The target was a TLDc domain-containing protein from Archelosauria.

Target sequence: QLAPHLPPRVTGHPWILLYCTARDGFSLRSMYRSMDKLSSPVLLAVRETSGQTFGAFSSTAIRLSRCFYGTGETFLFSFAPELKVFKWTGSNTFFMKGDADLLVLGGGRGKFGLWLDGDLYHGGSDPCETFGNESLAPHEQFFIRDVEVWALA

Starting minibinder: SEEDDEQNLGILLAHIEYVIEAAKEHIESGDFKQALIILVVHLDILKKALKRAPESVKEKFRGRIEEAMRLLKELAKEAARRLKEEAQ

All structures and effects on binding were computed rather than measured, with each outcome reflecting how a structure prediction model judged the interface.

## Mutant 1: K48I and R64Q

The binder's K48, on helix 2, lay against the target's D101 and formed a salt bridge with it, while R64, on helix 3, had no steady partner on the target. With K48I and R64Q, the complex was predicted to form far less readily than with the starting design, the initial reference. The mutant could not be placed reliably. Losing the charge pair is the likelier cause, though neither edit was tested alone.

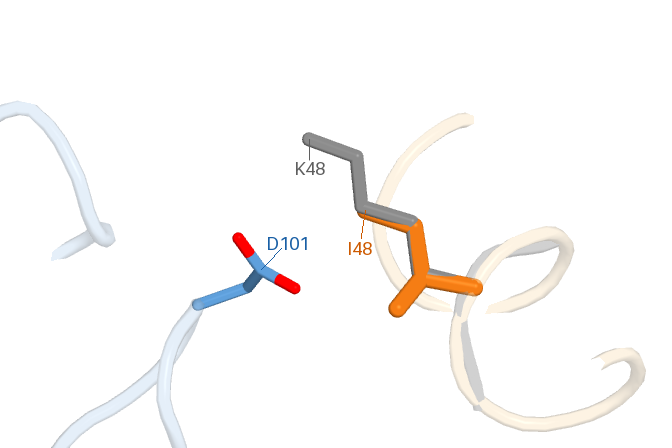
K48I overlaid on the reference pose, with the old side chain gray, the new one orange and target D101 blue. In every panel, a dashed line is a polar contact in that particular model; the text goes by what most predictions agree on, which may be fewer bonds.

## Mutant 2: A22Y

On binder helix 1, A22 only grazed the target's E140. Carrying A22Y, the binder was predicted to underperform the reference. The tyrosine packed against target Q141 and hydrogen-bonded to it, and binder I37 reached target H122, but binder H26 lost its hydrogen bond to E140. That exchange apparently cost more than it returned.

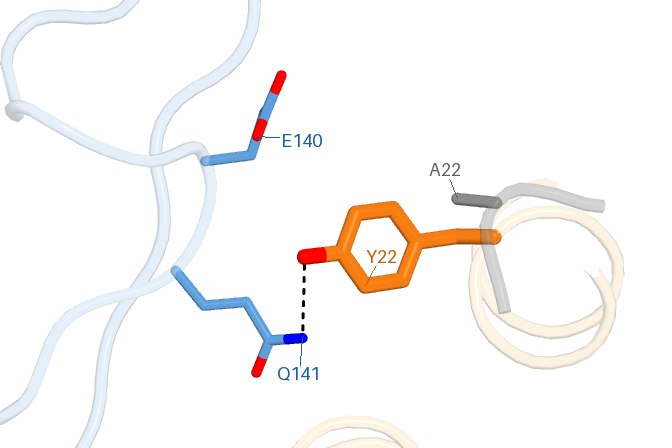
A22Y beside target E140 and Q141.

## Mutant 3: A22R

A22R put arginine in place of the same alanine at the edge of target E140. The predicted hold was far tighter, and this mutant became the reference. R22 made a salt bridge with E140, suggesting that a long, positive side chain suits this acidic loop residue better than a methyl group or an aromatic ring.

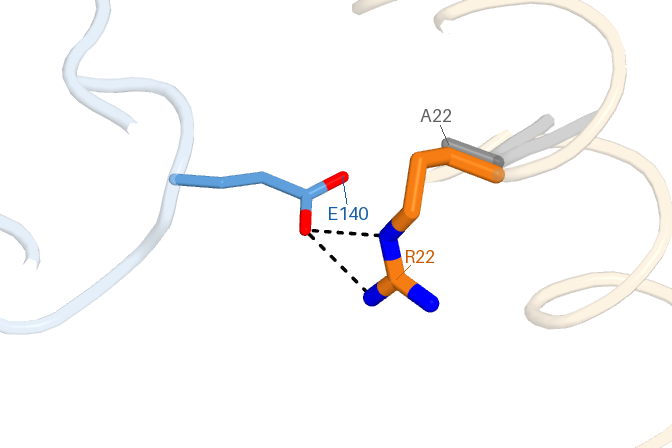
A22R beside target E140.

## Mutant 4: A14P and K48L

Binder A14 brushed target G110, and binder K48 rested on target D101. After A14P and K48L, the complex was expected to form much less readily. No convincing binding mode emerged. Proline may have distorted helix 1, and leucine cannot complement an aspartate's charge, but the two effects could not be separated.

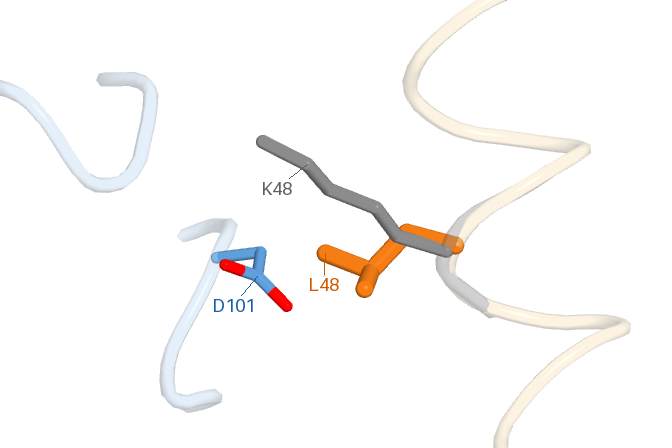
K48L overlaid on the reference pose, near target D101.

## Mutant 5: S1E and H15V

The backbone of binder S1 hydrogen-bonded to target R66. Binder H15 hydrogen-bonded to the backbone of target G110 and packed against G110 and F112. The binder bearing S1E and H15V fell far short of the reference in predicted binding. Its position on the target was uncertain. I suspect the valine, whose side chain cannot hydrogen-bond, although S1E may have contributed.

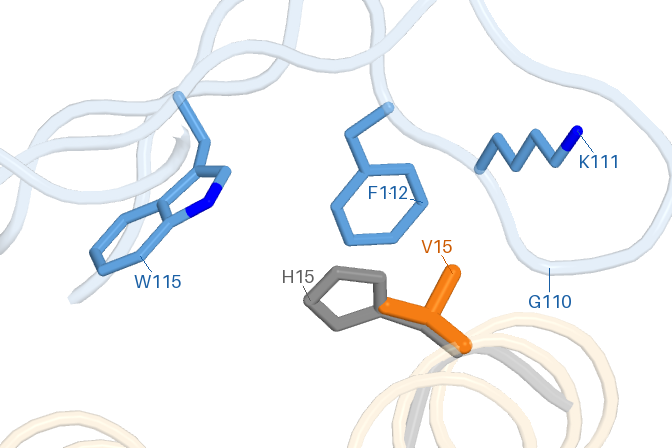
H15V overlaid on the reference pose, with target G110, K111, F112 and W115.

## Mutant 6: R52D

R52D reversed the charge of a binder residue that formed a salt bridge with target D101. The modelled hold was neither appreciably tighter nor looser, and the reference stayed. D52 made no lasting contact with the target, so that bridge seemed dispensable in this background.

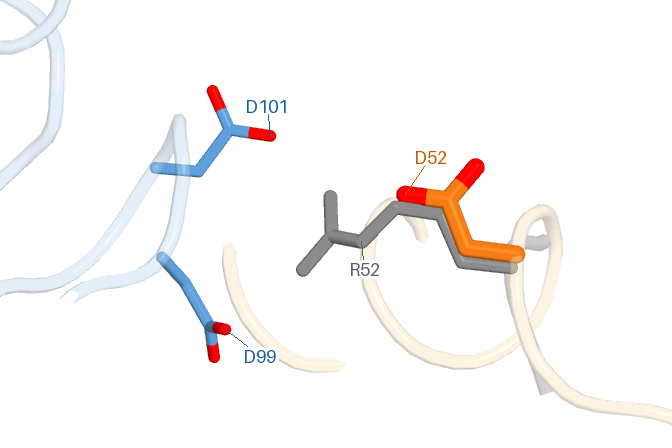
R52D with target D99 and D101.

## Mutant 7: I38V

I38, on binder helix 2, leaned on target Q141. With I38V, the complex was predicted to form about as readily, and the edit was not kept. Valine still reached Q141, so isoleucine's extra carbon probably added little.

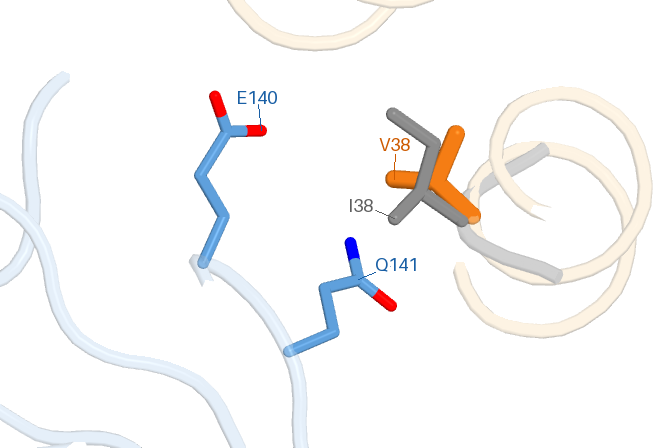
I38V beside target E140 and Q141.

## Mutant 8: H15S

H15S changed only the binder histidine that hydrogen-bonded to target G110 and lay against G110 and F112. This mutant was predicted to underperform the reference by a wide margin. Serine touched both residues but lacked the hydrogen bond, and binder Y18 lost contact with G110. It was probably too short to secure this loop.

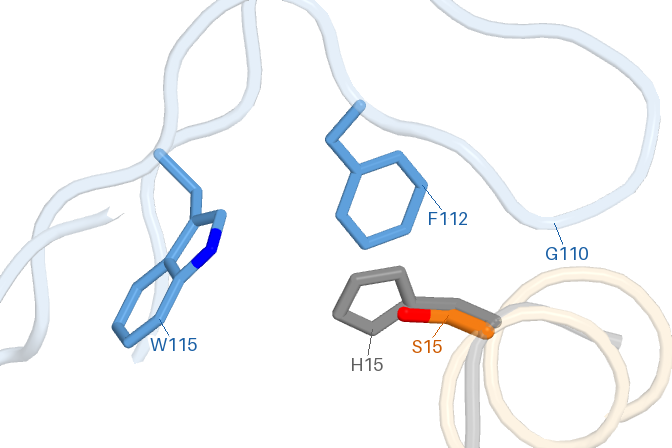
H15S with target G110, F112 and W115.

## Mutant 9: D4N and I45L

Binder D4 touched target C67, while binder I45 packed against target L102 and W115. The edits were D4N and I45L; the computed hold was tighter, and both joined A22R in the reference.

N4 now lay against target R66, and L45 against W115. Binder N8 gained a hydrogen bond to target K97, and binder Q34 and V41 picked up target H139 and Q141, respectively. In return, binder D5 lost its salt bridge to R66, and N8 lost its bond to the R66 backbone and its packing on K97. The binder may have settled into a better overall fit, but neither edit can take the credit alone.

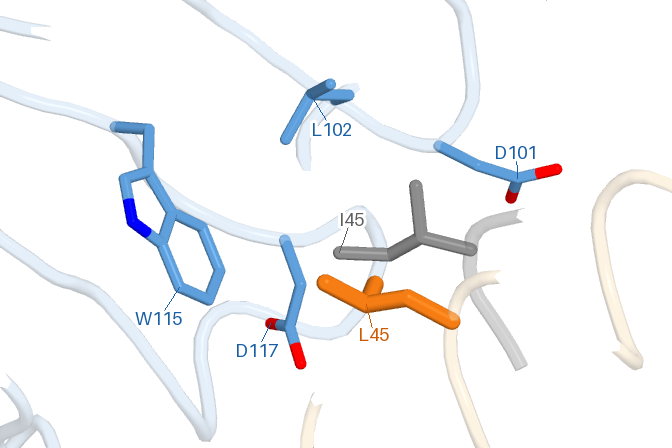
I45L with target D101, L102, W115 and D117.

## Mutant 10: Q7D and I11F

Binder Q7 skimmed target R66 and C67, and binder I11 sat against target F68 and F112. Carrying Q7D and I11F, the binder roughly matched the reference in predicted binding, and neither edit was retained. D7 had no steady contact, while F11 kept both aromatic partners and added target K97. Binder N8 and H15 regained contacts, but binder K48 lost a salt bridge to target D119. Gains and losses may have cancelled.

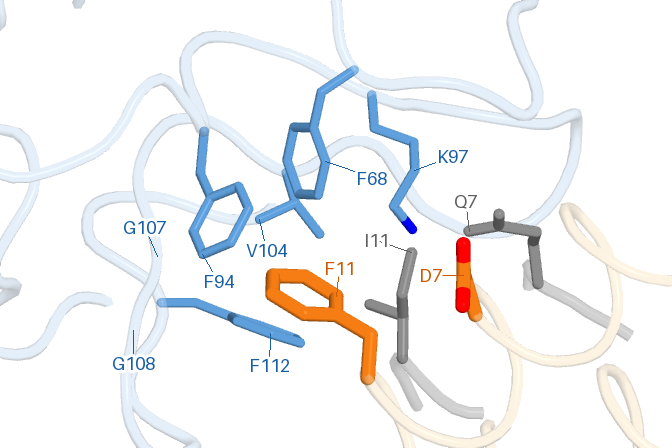
I11F and Q7D with target F68, F94, K97, V104, G107, G108 and F112.

## Mutant 11: H15N

In the reference, binder H15 still bonded to the target's G110 backbone and rested on F112. With H15N, the complex was predicted to form far less readily. No dependable pose was found. Asparagine can donate a hydrogen bond, so polarity alone seems insufficient; histidine's reach and ring shape probably matter too.

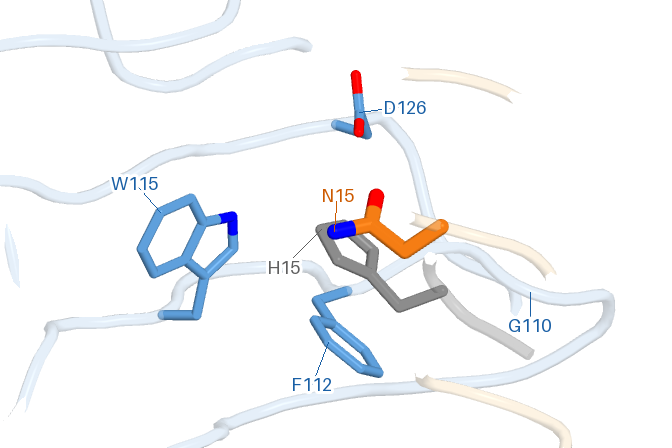
H15N with target G110, F112, W115 and D126.

## Mutant 12: A14L

A14L enlarged a binder residue that scarcely reached target G110. The predicted hold was essentially unchanged, and alanine stayed. Leucine packed against target R109 and G110, but these contacts were perhaps too peripheral to help.

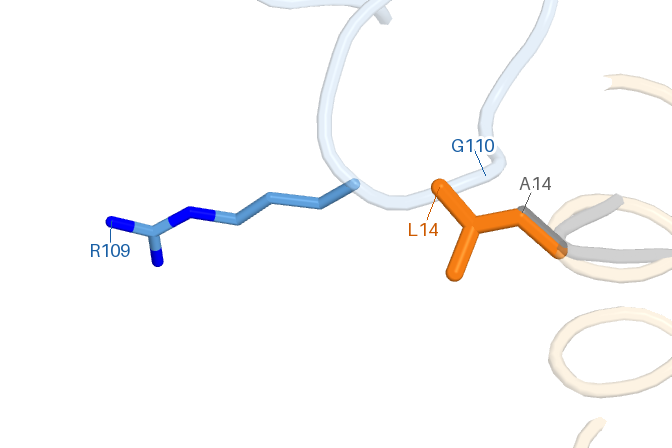
A14L beside target R109 and G110.

## Mutant 13: L12W and H15V

Binder L12 made glancing contact with target L102, while binder H15 engaged target G110 and F112. Given L12W and H15V, the complex was expected to assemble far less readily. The model could not settle on an arrangement. Losing histidine could suffice to explain this, judging from the single edits there, so the tryptophan's effect remained unknown.

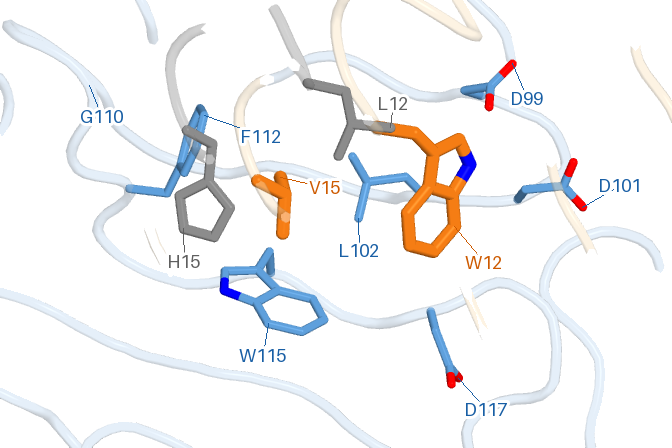
H15V and L12W with target D99, D101, L102, G110, F112, W115 and D117.

## Mutant 14: H26F and L45S

Binder H26 touched and hydrogen-bonded to target E140, and binder L45 lay on target W115. The binder with H26F and L45S trailed far behind the reference in predicted binding. It had no trustworthy placement. Phenylalanine cannot supply that hydrogen bond, and serine offers tryptophan little nonpolar surface, so either edit or both could be responsible.

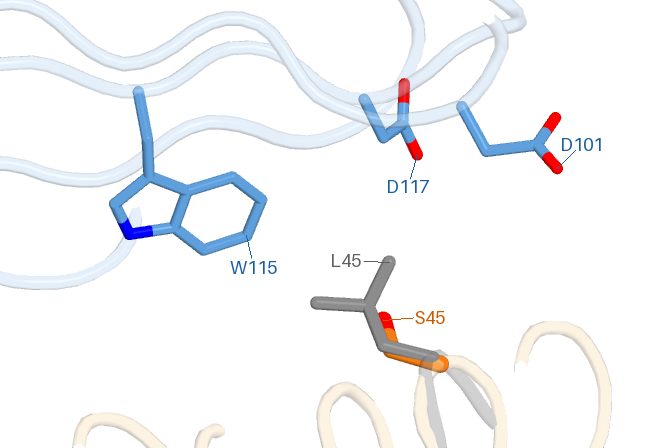
L45S overlaid on the reference pose, with target D101, W115 and D117.

## Mutant 15: R52L

R52L replaced the binder arginine that packed and paired with target D101. The modelled hold was far looser. Leucine hardly reached D101, yet R52D had given up the same bridge without evident cost. The reference had since acquired D4N and I45L, which may matter, but the contacts do not explain the difference.

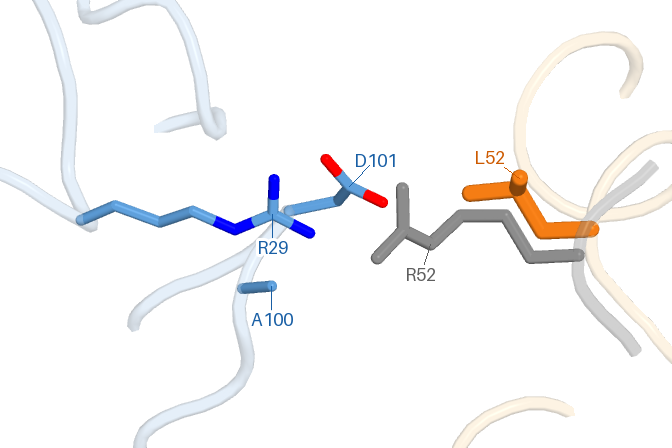
R52L with target R29, A100 and D101.

## Mutant 16: V19K

V19, on binder helix 1, had no consistent contact with the target. With V19K, the complex was predicted to form more readily, and the edit was kept. K19 made salt bridges with target D126 and E140. Binder H15, R22 and I37 gained packing against target G110, E140 and F143, respectively, while binder H26 lost its packing on E140. Lysine probably helped by reaching two acidic loop residues from a previously idle position.

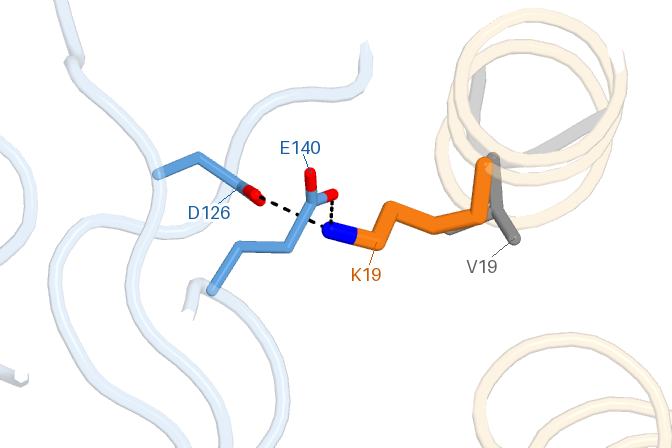
V19K with target D126 and E140.

## What the predictions favor

The best design combined D4N, V19K, A22R and I45L. Its interface was modelled with confidence, and its predicted binding was far better than the starting design's.

Final sequence: SEENDEQNLGILLAHIEYKIERAKEHIESGDFKQALIILVVHLDLLKKALKRAPESVKEKFRGRIEEAMRLLKELAKEAARRLKEEAQ

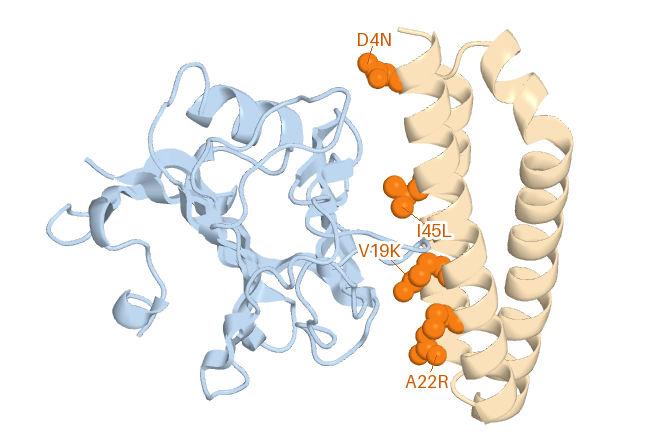
The final complex, with the target pale blue, the binder pale orange and the side chains changed from the start as orange spheres.

On binder helix 1, the predictions favor histidine at 15 against the target's G110 and F112, and long, positive side chains at 19 and 22 facing the acidic patch of D126 and E140. The best design also kept a hydrogen-bond donor at 26 for E140 and a hydrophobic residue at 11 for target F68 and F112.

On helix 2, they favor nonpolar side chains at 37, 38, 41 and 45, over the target's strand residues W115, H122, Q141 and F143. Keeping binder K48 and R52 near target D101 is the cautious choice, although K48 was never edited alone and R52D was tolerated.

The clearest things to avoid are small polar replacements for H15, tyrosine at 22 and leucine at 52. Proline at 14, valine at 15, phenylalanine at 26, serine at 45 and hydrophobic residues at 48 are also suspect, though each was seen only alongside another edit.